# Nanobody variants against ZapA

The target was cell division protein ZapA from Acidobacteriota.

Target sequence: MSVKGQLRACQDFLMVGMRSVERSSSLNSEAGRVLRACMDLVEQLVRQSENVKAAEVETTLNVLNKAAAEIQADEASATAVVSALRNAVGRLQALRAEMKGGEVAPR

Starting nanobody (VHH), numbered sequentially along the chain: QVQLQESGGGLVQAGGSLRLSCTTSGRISGIKAGSWFRQAPGEEREFVGAILVSVSSTYYADSVKGRFTISRDNAKNTFYLQMNSLKTEDTAVYYCAAVARPPNDSTEKRWYWGQGTQVTVSS

Predicted starting complex, target first:
């Protein structure tokens, strides 16, 4: 799967969570706001597509992974957000693994 | 053009503290997210922590949680890494990165990268 395809898959997972938040009118909840912020990071990666840098992927991956671990999923919309974040993390982990062989010093 | 610049690195004894700053060398339209990384000689670059500005949420690697704090100055497109209880294994070059809007580009956010600052923790 191409870099662009993997990043779009990541974005698609987050959109599933966003639709759940919208259905439950939870856009202003902590989980909903965190999801939107995470989507902003992924959108930047998608815009860069083949030009993404390993450090950008690493930052996005760590933010999403830690956010998924820290959200209290005590209602359905928050659970959907956590699941979306975890699925997106899995895609970013795969992308990171493909990029490691060519990585040089930072910047 | 626009670059991030780390400052505040140096030599410190174990148990001591340092505060790193990440500032822009040009004008940008606000920081949306910031992160810190570090790299010791012969090792892979390691994520240290990040801040999501819109939700004021901070996230840390397990190795630094409880000792390091990321904060932001709302008035100055600047974010900080406060490092307390430093250990010799914290010795590394520290890098910052941020997502922000470039000057004269109202819709596109971009990643910006710093050059690195050395932190050396002596026993």
């Amino acid at each position: 799967m191409s870099v662009k395809g993997q990043l779009r898959a990541c974005q698609d997972f987050l959109m599933v969570g966003m639709r759940s938040v919208e259905r439950s009118s939870s856009l202003n909840s902590e989980a909903g706001r965190v999801l939107r912020a995470c989507m902003d990071l992924v959108e930047q990666l998608v815009r860069q597509s083949e030009n993404v840098k390993a450090a950008e992927v690493e930052t996005t991956l760590n933010v999403l992974n830690k956010a998924a671990a820290e959200i209290q999923a005590d209602e359905a919309s928050a659970t959907a957000v956590v699941s979306a974040l975890r699925n997106a993390v899995g895609r970013l982990q795969a992308l990171r693994a493909e990029m490691k062989g060519g990585e040089v010093a930072p910047r | 053009q626009v670059q991030l610049q780390e400052s505040g690195g140096g030599l410190v004894q174990a148990g001591g503290s340092l505060r790193l700053s990440c500032t822009t060398s040009g004008r940008i339209s606000g920081i949306k997210a910031g992160s810190w990384f570090r790299q010791a000689p012969g090792e892979e670059r390691e994520f240290v922590g990040a801040i999501l500005v819109s939700v004021s949420s901070t996230y840390y690697a397990d190795s630094v949680k409880g000792r390091f704090t990321i904060s932001r100055d709302n008035a100055k497109n600047t974010f900080y890494l406060q490092m307390n209880s430093l250990k010799t294994e914290d010795t590394a070059v520290y890098y910052c990165a941020a997502v922000a809007r470039p000057p004269n580009d109202s819709t596109e956010k971009r990643w910006y990268w710093g050059q690195g600052t050395q932190v050396t923790v002596s026993s």

All structures and shifts in binding described here came from computation, with nothing measured.

## 1. Y59D

In the starting design, which served as the first reference, Tyr59 of CDR2 lay against target Val63, Lys66, Ala67 and Glu70. The Y59D candidate was far less likely to bind, by the model, and was dropped. No reliable binding pose emerged. Losing nonpolar surface while placing a negative charge near target Glu70 was a plausible cause.

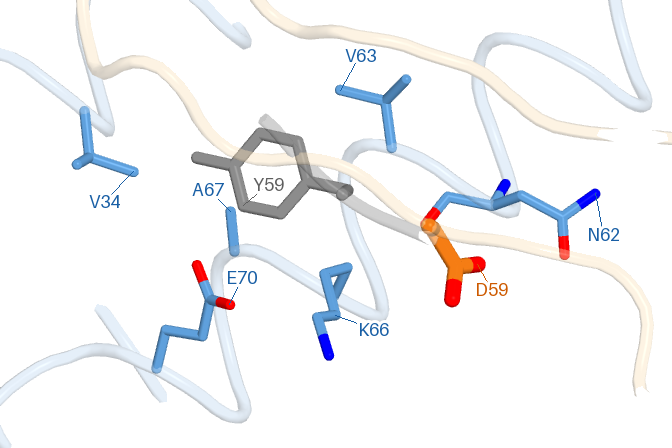
Y59D beside target Val63, Lys66, Ala67 and Glu70, with the old side chain gray, the new one orange and target residues blue. Only one of the repeated predictions is pictured each time, with dashes for its possible hydrogen bonds; the discussion ignores those that don't recur across predictions.

## 2. V55Y

Val55 of CDR2 touched target Arg33 and Val34. With V55Y, the design underperformed badly in silico, so valine stayed. The model could not place this candidate on the target with confidence, perhaps because the ring was too large for a site that had held a compact side chain.

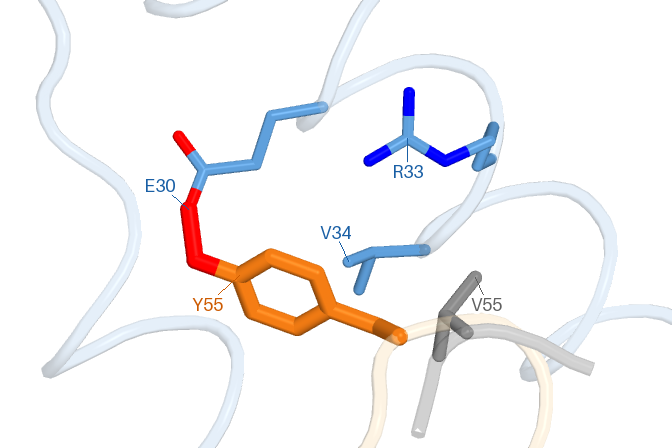
V55Y with target Glu30, Arg33 and Val34.

## 3. K32L

Lys32 of CDR1 had no stable contact with the target. The K32L candidate was predicted to bind more tightly and became the reference. Leucine settled against target Ala37, Asp40 and Leu41. The gain probably came from covering the nonpolar part of this helix face, a job poorly suited to a charged, flexible lysine.

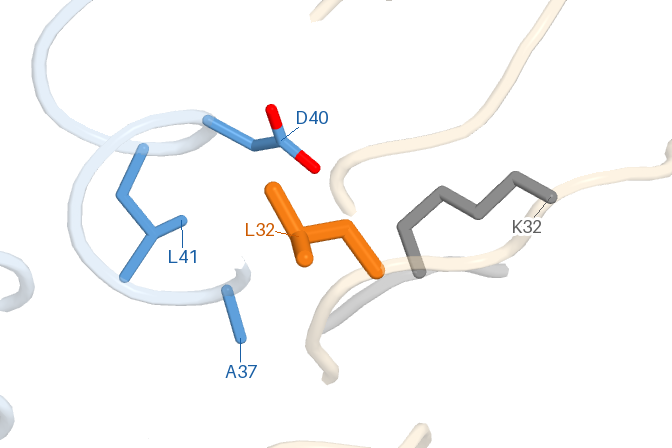
K32L with target Ala37, Asp40 and Leu41.

## 4. A100R

Ala100 of CDR3 made no lasting target contact. The modelled interface improved greatly with A100R, and the mutation joined K32L in the reference. Arginine itself only grazed target Gln44, but binder Leu32 and Val99 now packed against that residue, and binder Arg101 formed a salt bridge with target Glu43. The benefit therefore seemed indirect, possibly through a change in how the loop sat.

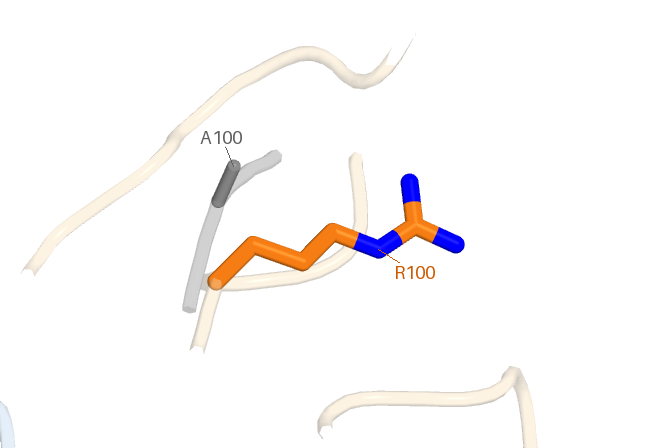
A100R, with no target residue near enough to be drawn.

## 5. K109Y

Lys109 of CDR3 had paired with target Asp40 in the starting design but had no steady partner in the current reference. K109Y underperformed in silico and was not kept. Tyrosine reached target Gln48 and Glu56, hydrogen bonding to the latter, while binder Trp111 lost its hydrogen bond to target Gln48. The new contacts may have disturbed a more favorable arrangement.

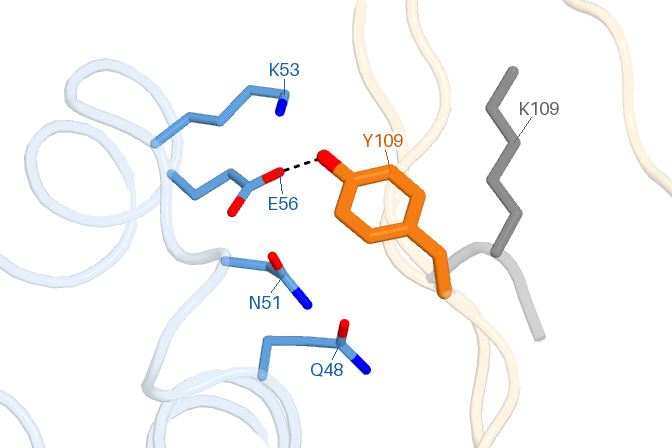
K109Y with target Gln48, Asn51, Lys53 and Glu56.

## 6. L52Y

Leu52 of CDR2 rested on a nonpolar patch formed by target Ala37, Leu41 and Val63. Predicted binding was much weaker with L52Y, and the reference stood. Tyrosine touched the same residues, so the contacts alone did not explain the loss. Its rigid ring and polar hydroxyl may have fitted the patch less well.

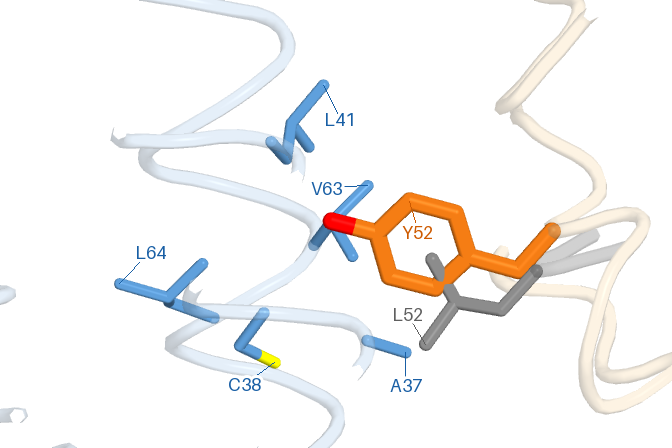
L52Y with target Ala37, Cys38, Leu41, Val63 and Leu64.

## 7. G34V

Binder Gly34, in CDR1, had no regular contact with the target. The G34V candidate outperformed the reference in silico and replaced it, carrying K32L and A100R along. Valine made no regular contact either, leaving the gain without a direct explanation. A beta-branched residue restricts the backbone far more than glycine does and might have steadied the loop.

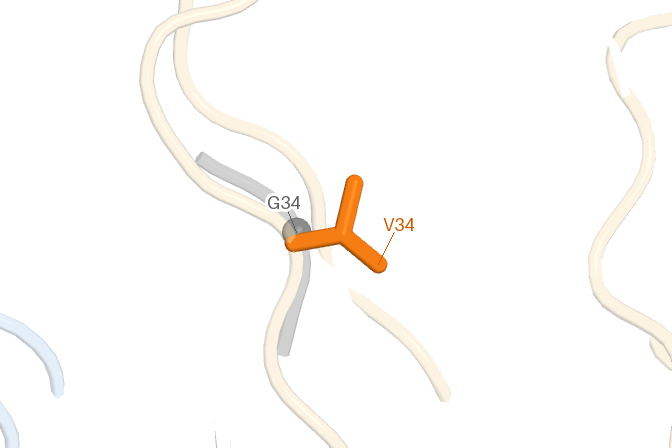
G34V, with no target residue within drawing range.

## 8. R101K

Arg101 of CDR3 formed salt bridges with target Asp40 and Glu43. R101K left predicted binding about the same, and arginine was retained. Lysine only brushed target Glu43 and Gln44. The salt bridges apparently added little net benefit, as often happens when water competes for charged groups.

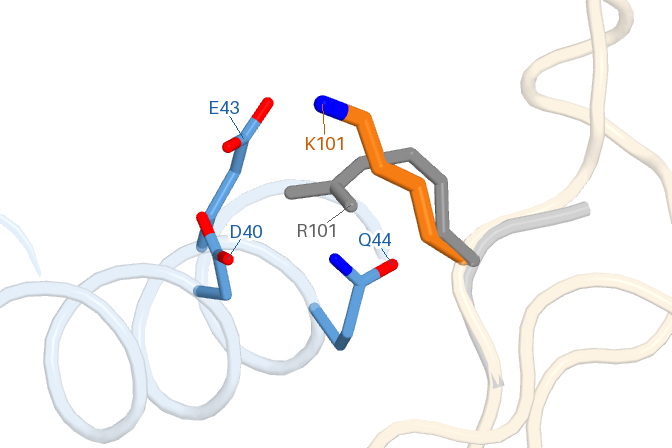
R101K with target Asp40, Glu43 and Gln44.

## 9. S35N

Ser35 of CDR1 lightly touched target Thr59 and Val63. By the model, S35N was about as likely to bind as the reference, which stayed in place. Asparagine packed against target Thr59, while binder Trp111 lost its hydrogen bond to target Gln48. These changes may have been minor or may have cancelled.

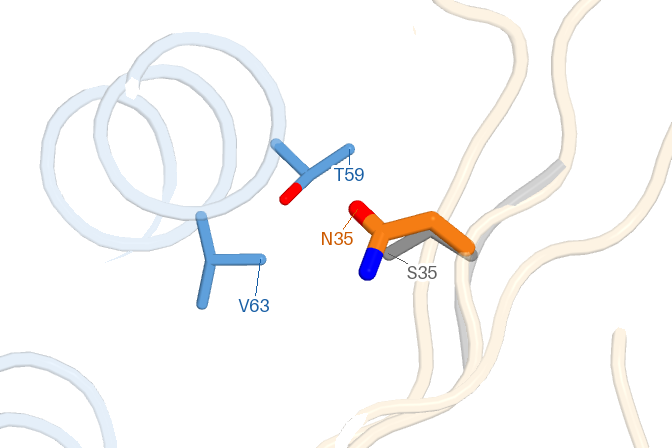
S35N with target Thr59 and Val63.

## 10. L32D

Leu32 of CDR1 now lay against target Asp40, Leu41 and Gln44. The modelled interface deteriorated sharply with L32D, so leucine stayed. Aspartate hydrogen bonded to target Gln44 but brought its negative charge close to target Asp40. Binder Val99 and Trp111 gained packing on target Leu41 and Leu45, respectively, though the tryptophan lost its bond to target Gln48. Charge repulsion and the loss of leucine's packing probably outweighed the gains.

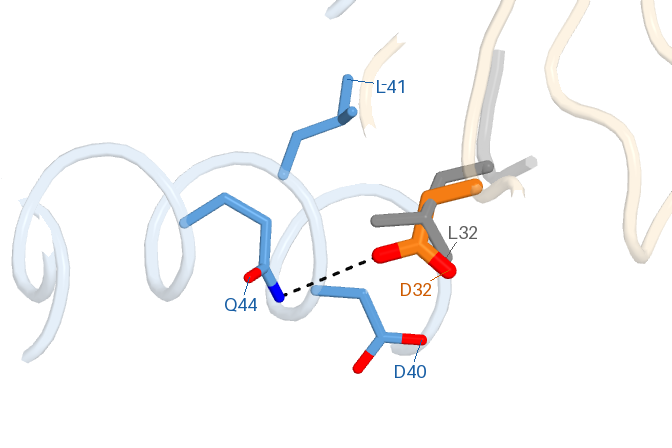
L32D with target Asp40, Leu41 and Gln44.

## 11. S35T

S35T added a methyl group to Ser35, the CDR1 residue that skimmed target Thr59 and Val63. The candidate performed on a par with the reference in silico and was not adopted. Threonine sat against target Thr59, and binder Phe47 gained contact with target Lys66. As with asparagine, closer packing here seemed to bring little.

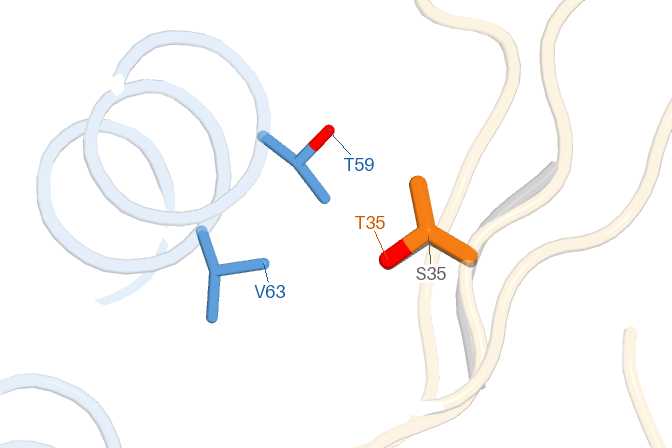
S35T with target Thr59 and Val63.

## 12. L52Y

L52Y was applied to the reference that now included G34V, where Leu52 of CDR2 still touched target Ala37, Leu41 and Val63. The candidate was far less likely to bind, by the model, and was discarded. Tyrosine kept only target Ala37, packing against it and hydrogen bonding to its backbone.

Elsewhere, binder Val55 left target Arg33, and the salt bridges from binder Lys65 and Arg101 to target Glu70 and Glu43 disappeared. Binder Phe37 and Arg101 gained packing on target Ala55 and Asp40. Such scattered changes suggested that the ring had shifted the binder on the target.

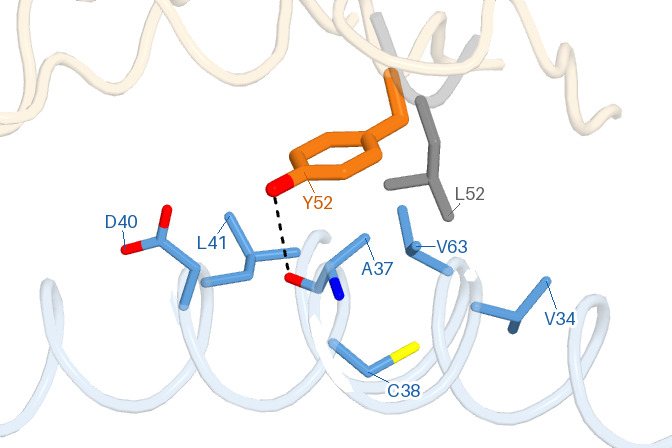
L52Y with target Val34, Ala37, Cys38, Asp40, Leu41 and Val63.

## 13. L52E

L52E put glutamate where Leu52 of CDR2 met target Ala37, Leu41 and Val63. It was predicted to bind much more weakly and was not kept. Glutamate touched only target Ala37. Binder Ser35 gained a hydrogen bond to target Thr59, but binder Tyr59 lost contact with target Glu70, and binder Trp111 lost its bond to target Gln48. Together with tyrosine, this suggested that the patch preferred a fully nonpolar side chain of leucine's shape.

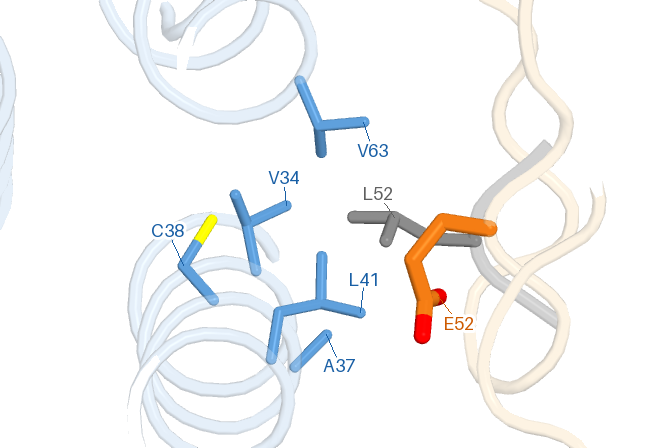
L52E with target Val34, Ala37, Cys38, Leu41 and Val63.

## 14. R110K

Arg110 of CDR3 hydrogen bonded to target Gln44 and packed against target Gln48 and the similarly charged Arg47. With R110K the modelled interface deteriorated, and arginine stayed. Lysine remained against target Arg47 but lost both glutamines. Binder Leu32 also left target Leu41, and binder Asp105 lost its salt bridge to target Arg47. Arginine's broad guanidinium group probably made enough favorable contact to offset the nearby positive charge, whereas lysine did not.

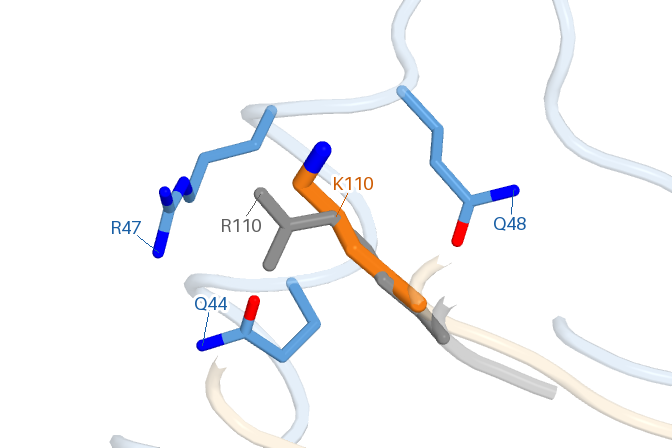
R110K with target Gln44, Arg47 and Gln48.

## 15. W111Q

Trp111 of CDR3 hydrogen bonded to target Gln48 and lay on target Glu56 and Thr59. W111Q made no clear difference to predicted binding, leaving the reference unchanged. Glutamine kept the packing and hydrogen bonded to target Thr59 and the backbone of target Glu56. Binder Phe37 and Arg45 picked up target Glu58, the latter through a salt bridge, and binder Val99 reached target Leu41. These additions may have compensated for the missing ring.

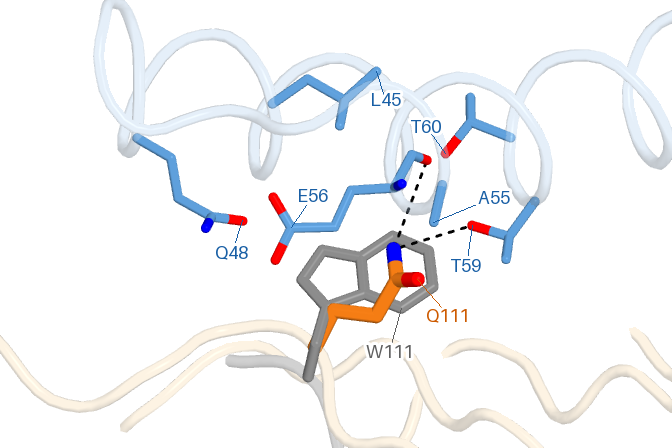
W111Q with target Leu45, Gln48, Glu56 and Thr59.

## 16. Y59V

Tyr59 of CDR2 contacted target Lys66, Ala67 and Glu70 in this reference. In silico, Y59V roughly matched it and was not carried forward. Valine packed against target Asn62, Val63 and Lys66. Binder Ser35 engaged target Thr59, binder Phe37 moved from that residue to target Ala55, and the salt bridges from binder Asp62 and Lys65 were lost. The ring thus appeared dispensable, pointing to charge as aspartate's problem, although that mutation was made in an earlier reference.

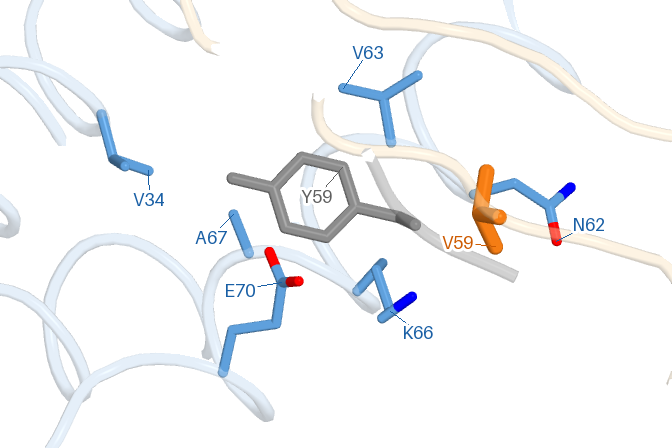
Y59V with target Asn62, Val63, Lys66, Ala67 and Glu70.

## 17. S57K

Ser57 of CDR2 made only glancing contact with target Val34. The modelled interface was about as good with S57K, and serine was retained. Lysine reached target Glu30, packing against it and forming a salt bridge. The cost of ordering and desolvating a long side chain may have balanced that attraction.

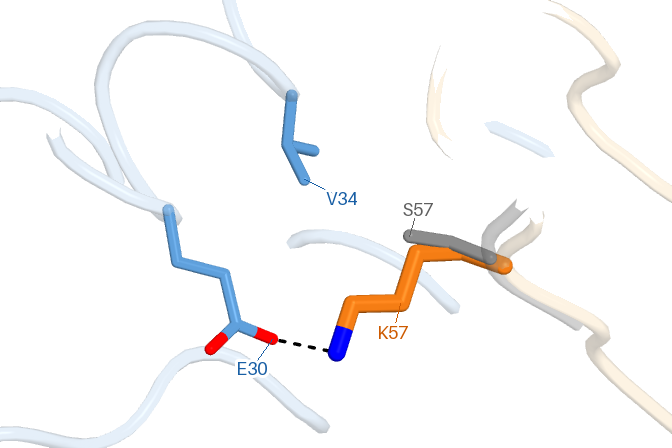
S57K with target Glu30 and Val34.

## 18. S57N

S57N placed an amide at the same CDR2 position, where serine just reached target Val34. Predicted binding hardly moved, and the reference stood. Asparagine only brushed target Glu30 and Val34, consistent with a tolerant site at the rim of the interface.

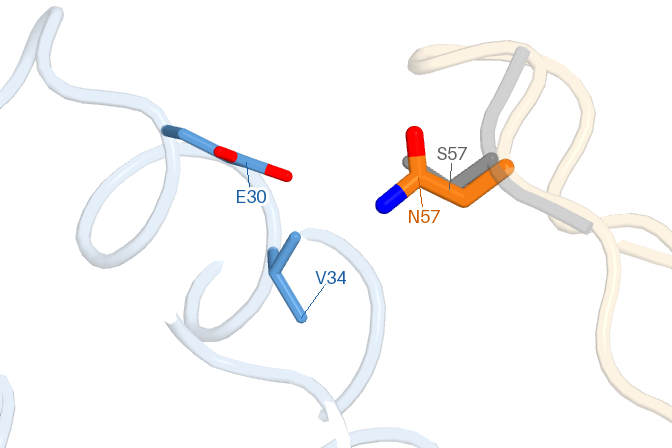
S57N with target Glu30 and Val34.

## 19. D105K

Asp105 of CDR3 formed a salt bridge with target Arg47. The charge reversal D105K left the design about equally likely to bind, by the model, and was not adopted. Lysine had no persistent target contact. It may have turned toward solvent and avoided repulsion, and the original bridge seemed to contribute little.

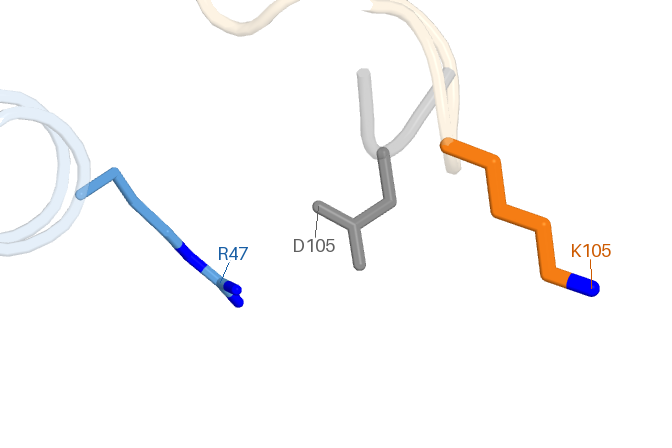
D105K with target Arg47.

## The best design

The best design carried K32L, G34V and A100R, and it outperformed the start by a wide margin in silico, with a confidently predicted interface.

Final sequence: QVQLQESGGGLVQAGGSLRLSCTTSGRISGILAVSWFRQAPGEEREFVGAILVSVSSTYYADSVKGRFTISRDNAKNTFYLQMNSLKTEDTAVYYCAAVRRPPNDSTEKRWYWGQGTQVTVSS

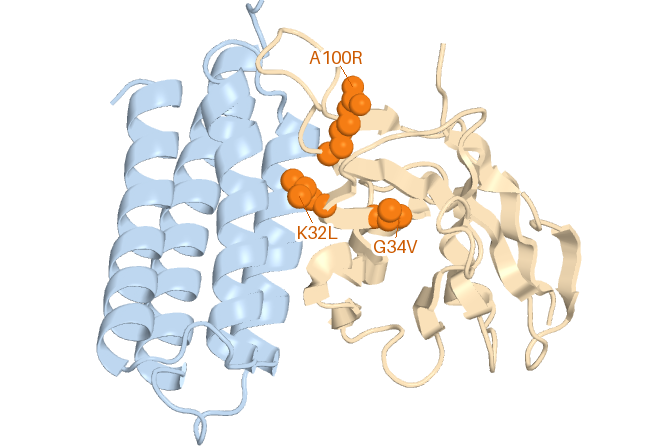
The final complex, with the target pale blue, the binder pale orange and the side chains changed by K32L, G34V and A100R as orange spheres.

## What the predictions favored

The predictions favored aliphatic side chains over the helical surface around target Ala37, Leu41 and Val63, with leucine the best residue tried at binder positions 32 and 52. On either side, they preferred compact valine at binder position 55 and accepted tyrosine or valine at 59. In CDR3, arginine beat lysine at 110, beside target Gln44, Arg47 and Gln48. Binder Val34 and Arg100 helped with little or no direct contact, possibly by shaping their loops.

Binder positions 35, 57, 101, 105 and 111 tolerated the mutations tried, and gaining or losing a salt bridge was a poor guide to the outcome. The changes to avoid, by the model, were acidic residues at binder positions 32, 52 and 59, tyrosine at 52 or 55 and, less severely, tyrosine at 109 or lysine at 110.